# Designing a nanobody against a flavodoxin-like domain

A phenylalanine on a β-strand, with a charged helix alongside, marked the binding site on a flavodoxin-like domain-containing protein from Bacillota.

Target sequence: MRVLIMHSGEGKIADLAQSLQRSFEKEGSRADLVSAAEGSTPISSAPYDLVCLLSSFSGLFKPKVPVEIDNILKRCTRLEGKKGAAFVPAKLGSTKALRLLMSLMERQGMIVDYFSTLSSPADAQSAAQRLASTAR

Starting nanobody: QVQLQESGGGLVQPGGSLRLSCAASGSIFSIMSSGWYRQTPGNQRELVATINFDGIIIYADSLKGRFTISRENAENTVYLQMNSLKPEDTAIYYCKYLLLVEGGIALGYWGQGTQVTVSS

All structures came from modeling, and all binding outcomes are predictions rather than measurements. Nanobody numbering is sequential, following no antibody scheme.

That phenylalanine was target F115. The binder's CDR3 paired with its strand through backbone hydrogen bonds, while CDR2 lay against the helix bearing target R99, M102, S103 and E106. Each mutant was built on the current lead, initially the starting nanobody, and compared with it.

## S33T and L98Y

Binder S33, in CDR1, grazed target M102, and binder L98, in CDR3, packed against target D113 and F115. When S33T and L98Y were modeled, the complex was strongly destabilized. No reliable binding arrangement emerged. Tyrosine may have been too bulky beside the strand, although threonine could have contributed.

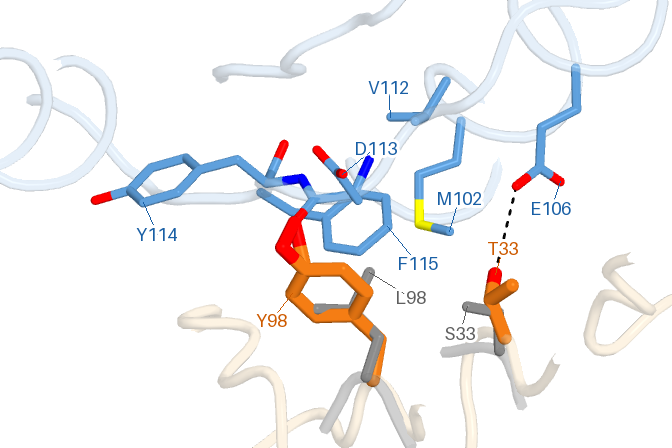
L98Y and S33T near target M102, D113 and F115, with old side chains gray, new ones orange and target residues blue. In every panel, a dashed line is a polar contact in that particular model; a bond that most other predictions lack is treated as absent in the text.

## I58L and L98W

Binder I58, in CDR2, rested on target E106, and binder L98 on target D113 and F115. With leucine and tryptophan in their places, predicted affinity fell sharply. The mutant could not be placed with confidence. Tryptophan was the likelier cause, since I58L merely rearranged a side chain of the same size.

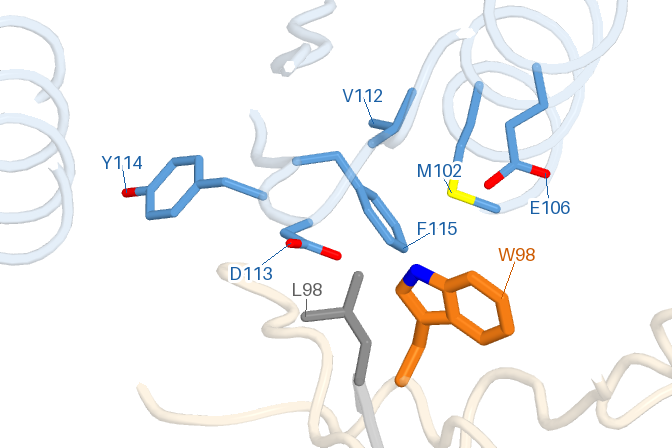
L98W beside target M102, D113 and F115.

## F29Y and I58G

Binder F29, in CDR1, had no stable target contact, whereas binder I58 lay against target E106. Modeling flagged this mutant as probably far looser than the current lead. Its position was uncertain. Glycine would have removed packing against the helix, but an effect of tyrosine on CDR1 could not be excluded.

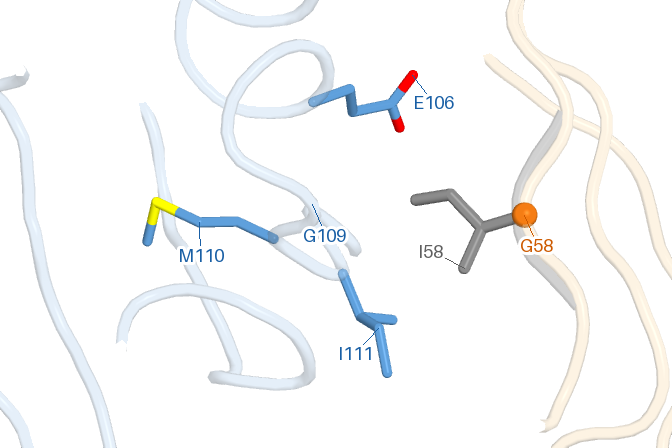
I58G laid onto the earlier design's pose, near target E106 and I111.

## S30D and D54E

Binder S30 hydrogen-bonded to target R99, and binder D54 brushed target S103 and R107. The mutant was expected to bind about as well as the current lead. Binder D30 formed a salt bridge with target R99, while binder E54 bridged to target R107 and hydrogen-bonded to target S103. These charge pairs may have only repaid the cost of displacing water, and neither change was kept.

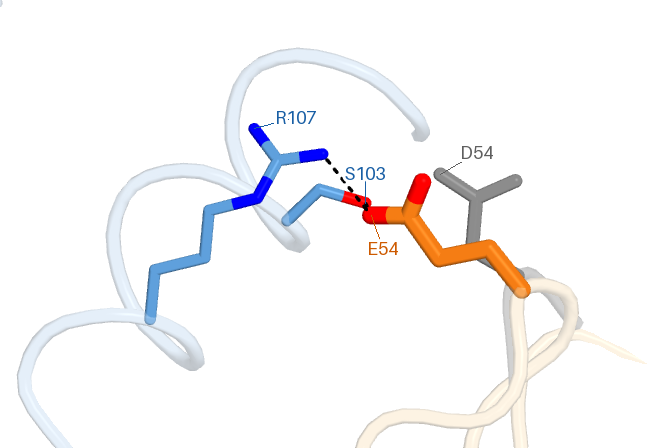
D54E beside target S103 and R107.

## D54L and I58L

Binder D54 lightly touched target S103 and R107, and binder I58 packed against target E106. When both were modeled as leucine, the complex was destabilized. No dependable arrangement was found, so contacts offered no explanation. Leucine at 54 may have suited its polar surroundings poorly.

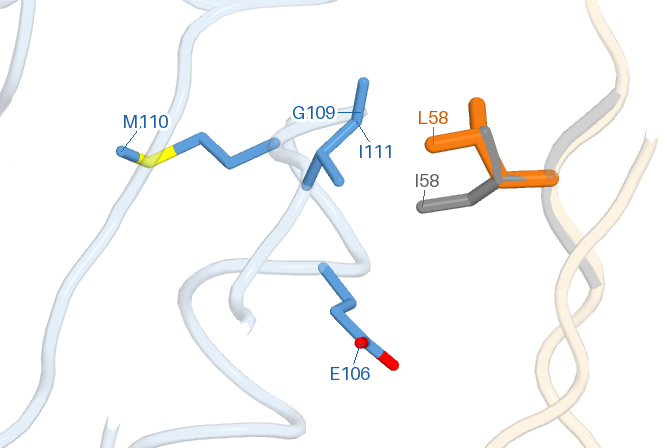
I58L laid onto the earlier design's pose, near target E106 and I111.

## F53N and D54P

Binder F53 leaned on target R99 and M102, while binder D54 skimmed target S103 and R107. Predicted affinity roughly matched that of the current lead, which stayed in place.

Binder N53 only grazed target R99, but binder P54 packed against it. Binder Q44 gained contacts with target E80 and G81, and binder G104 lost its backbone bond to target T117. Gains and losses may have balanced, and neither the ring at 53 nor the charge at 54 seemed essential.

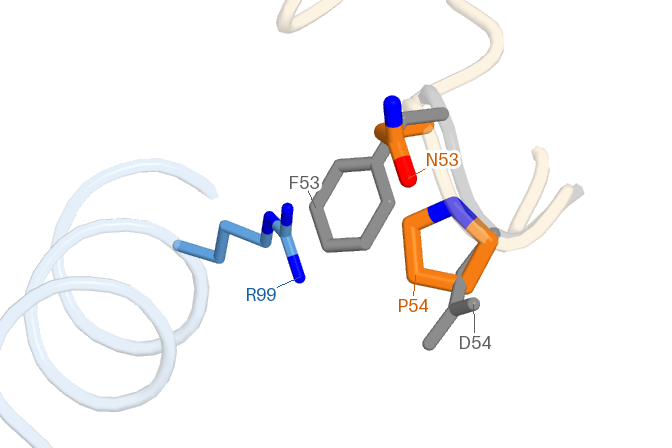
F53N and D54P near target R99, with the old binder laid onto the new pose.

## N52R and L98R

Binder N52 touched target M102 and hydrogen-bonded to target E106, and binder L98 sat against target D113 and F115. The double-arginine mutant was flagged as probably much looser than the current lead. It had no credible modeled position. Despite the nearby target acids, there may have been no room for long, charged side chains at one or both sites.

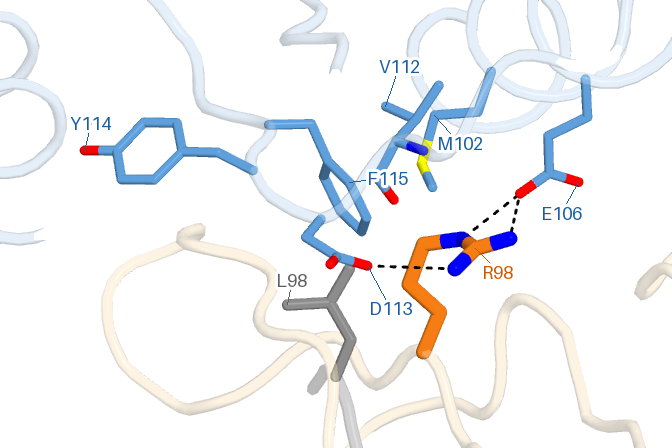
L98R among target E106, D113 and F115.

## M32G and I56L

Binder M32 packed against target R99 and F115, and binder I56 against target S103 and E106. This mutant was expected to bind about as tightly as the current lead, and was not adopted. Binder G32 just reached target M102, binder L56 brushed target S103 and R107, and the backbone bond to target T117 disappeared. The original packing apparently contributed little.

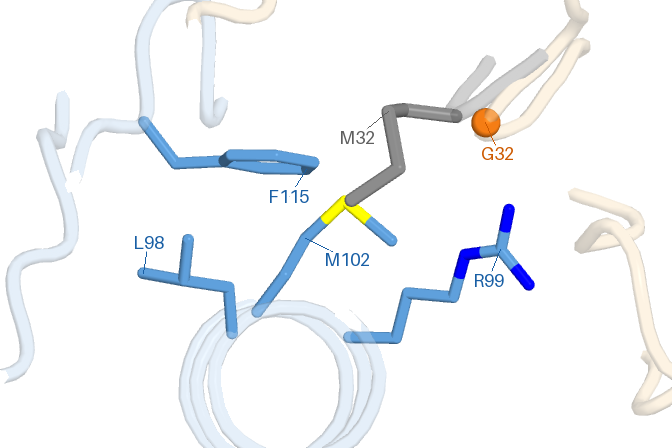
M32G near target R99, M102 and F115.

## I58F and L98Y

Binder I58 contacted target E106, and binder L98 contacted target D113 and F115. When both were modeled as aromatics, the complex was greatly destabilized. Again, no trustworthy arrangement emerged. Every enlargement of binder L98 had accompanied a large predicted loss, suggesting a tight space, although none was tested alone.

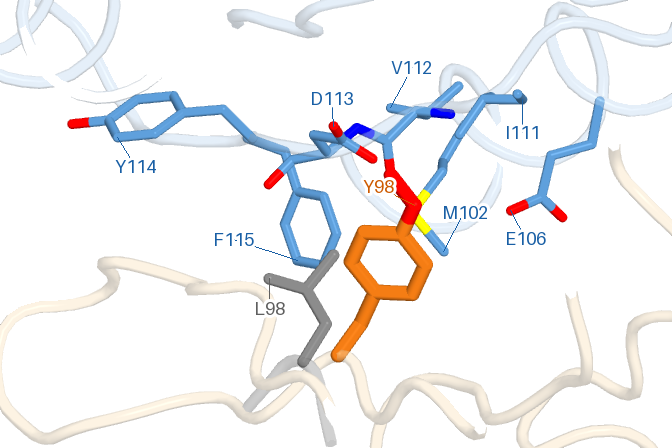
L98Y near target M102, D113 and F115.

## I58L and L100V

Binder I58 lay on target E106, and binder L100, in CDR3, on target T95. Computed affinity was about level with the current lead, so neither change was retained.

Binder L58 still packed against target E106, while binder V100 made no lasting contact and the backbone bond to target T117 was lost. Leucine thus seemed tolerable at 58, pointing to L98W and D54L as the likelier causes of the earlier losses with I58L.

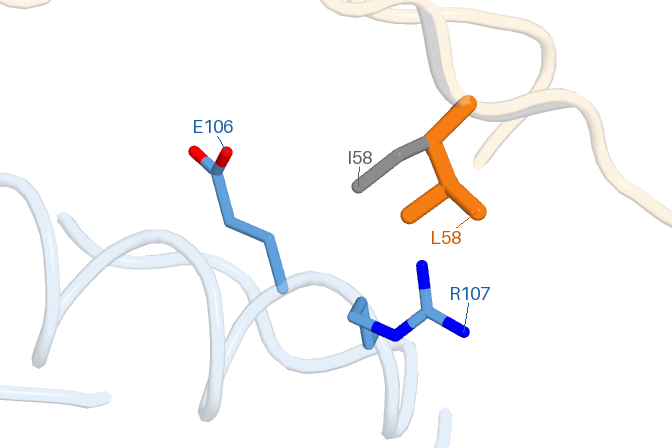
I58L near target E106 and R107, with the old binder laid onto the new pose.

## N52I and G104L

Binder N52 packed against target M102 and E106 and hydrogen-bonded to the latter, while binder G104 made a backbone bond to target T117. Modeling flagged this mutant as probably far tighter, and it became the current lead.

Binder I52 packed against target M102 and S103, and binder L104 against target T95 and T117. Target E106 gained a hydrogen bond from binder Y37 and a salt bridge with binder K96, while binder M32 left target R99. Added nonpolar packing and new partners for the glutamate plausibly explained the gain, but neither change could be credited alone.

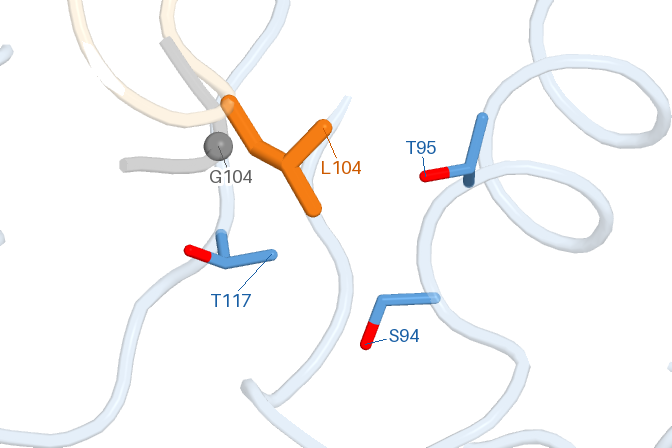
G104L beside target S94, T95 and T117.

## I56K and I58S

In the current lead, binder I56 grazed target R107, and binder I58 packed against target S103, E106 and R107. The mutant was expected to bind less tightly. Neither new residue held a steady contact, binder I52 lost its packing, and binder Y37 lost its bond to target E106. The isoleucine at 58 may have helped seat CDR2, and lysine may have been repelled by target R107.

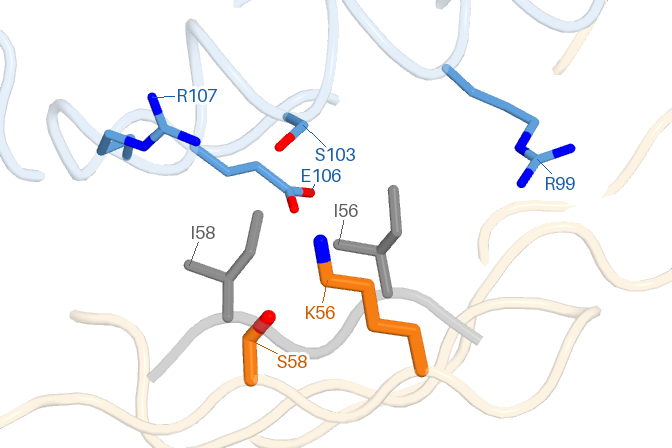
I58S and I56K near target S103, E106 and R107.

## A106E and G108N

Binder A106 packed against target F115 and bonded to its backbone, while binder G108 bonded to the backbone of target D113. When the changes were modeled, the complex was severely destabilized. No convincing arrangement remained. Larger, polar side chains probably disrupted the close strand pairing at one or both positions.

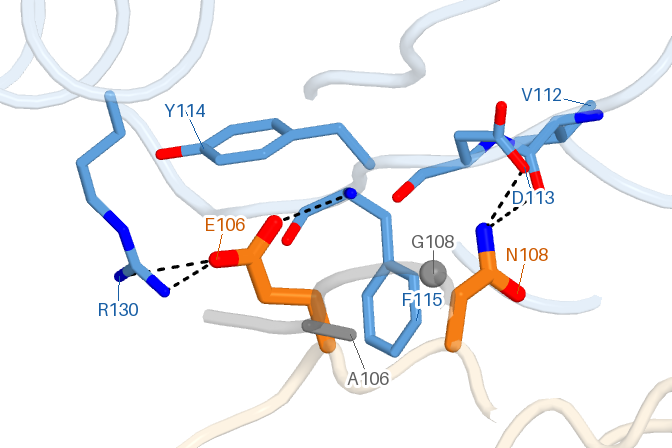
A106E and G108N along target D113, Y114 and F115.

## T50Y and I105Q

Binder T50 lightly touched target E106, and binder I105 packed against target Y114, S116 and R130. Predicted affinity dropped steeply relative to the current lead.

Binder Y50 hydrogen-bonded to target E106, but binder Y37 lost that bond, and binder I52 and I58 lost some helix packing. Binder Q105 hydrogen-bonded to target Y114 but no longer packed against target R130. The new bonds apparently could not offset the disturbed fit.

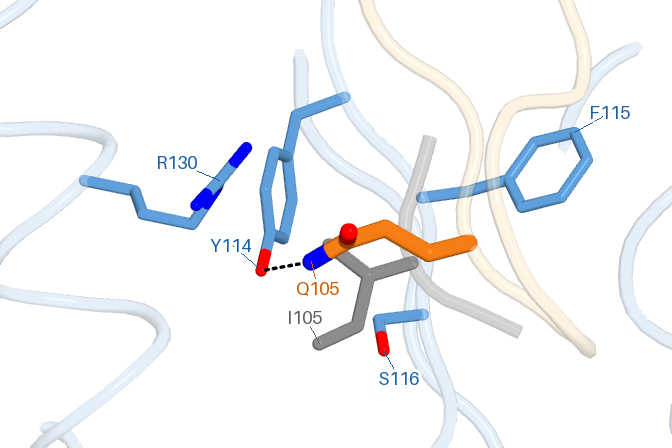
I105Q beside target Y114, S116 and R130.

## M32E and I105V

Binder M32 rested on target F115, and binder I105 on target Y114, S116 and R130. This mutant was flagged in modeling as probably tighter, and became the current lead.

Binder E32 added a salt bridge to target R99 while still touching target F115, and binder V105 kept isoleucine's partners. The bridge was a plausible cause, although S30D had reached the same arginine without an overall gain, and valine may also have helped.

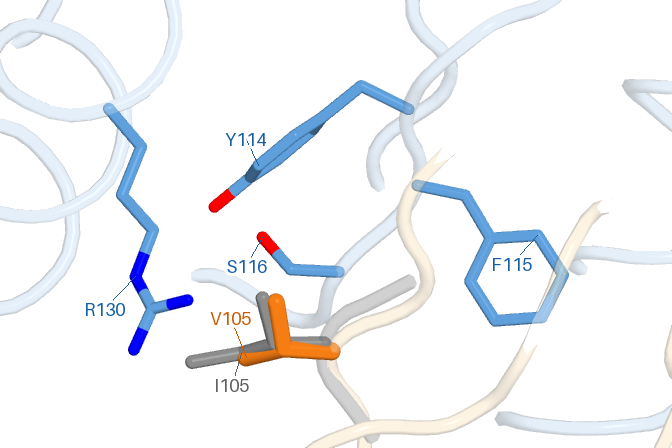
I105V against target Y114, S116 and R130.

## F53G and L107M

Binder F53 packed against target R99, and binder L107 against target Y114. The mutant was expected to bind more tightly, and became the current lead.

Binder G53 hardly touched target R99, but binder I56 regained packing on target S103, and binder M107 reached target R130 as well as Y114. Losing the ring may have let CDR2 settle, while flexible methionine may have covered more surface.

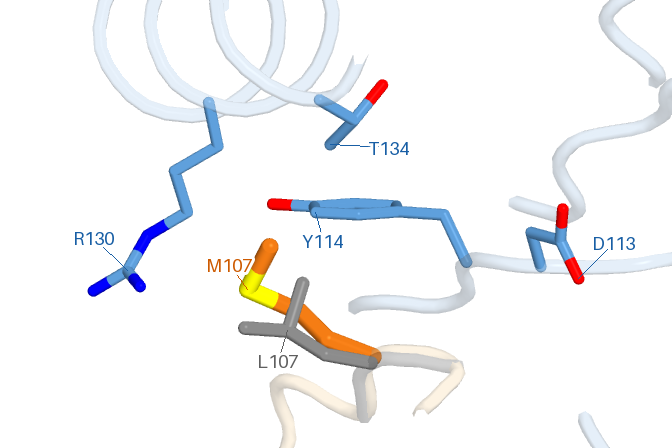
L107M near target Y114, R130 and T134.

## What the predictions favored

The best design carried M32E, N52I, F53G, G104L, I105V and L107M. It was predicted to bind far more tightly than the starting nanobody, with a confidently modeled interface.

Final sequence: QVQLQESGGGLVQPGGSLRLSCAASGSIFSIESSGWYRQTPGNQRELVATIIGDGIIIYADSLKGRFTISRENAENTVYLQMNSLKPEDTAIYYCKYLLLVEGLVAMGYWGQGTQVTVSS

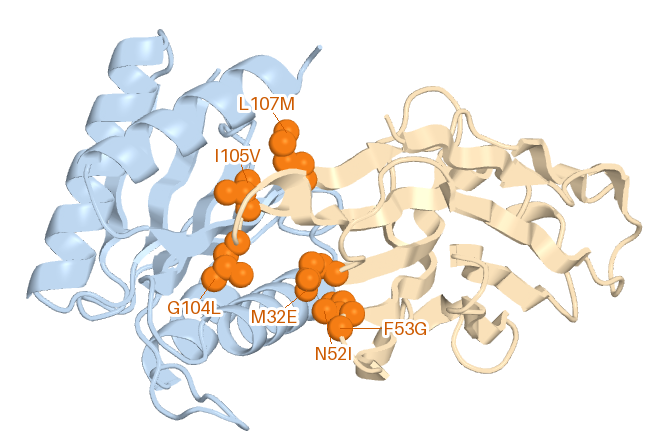
The whole final complex, target pale blue and binder pale orange, with side chains that differ from the start as orange spheres.

Along target D113 to T117, the predictions favored close backbone pairing through small binder A106 and G108, with leucine at binder 98 against target F115. Nonpolar side chains at binder 104, 105 and 107 covered target T117, Y114 and R130.

On the helix, they favored isoleucines at binder 52 and 58, with no need for a ring at 53. Binder Y37 and K96 supplied polar partners for target E106, the lysine also bridging to target D113, and glutamate at binder 32 complemented target R99.

The changes to avoid, all inferred from paired mutants, were bulky residues at binder 50, 52 or 98, very small ones at 58, and larger polar ones at 106 or 108. Extra hydrogen bonds or salt bridges did not guarantee better predicted binding, especially when existing packing was lost.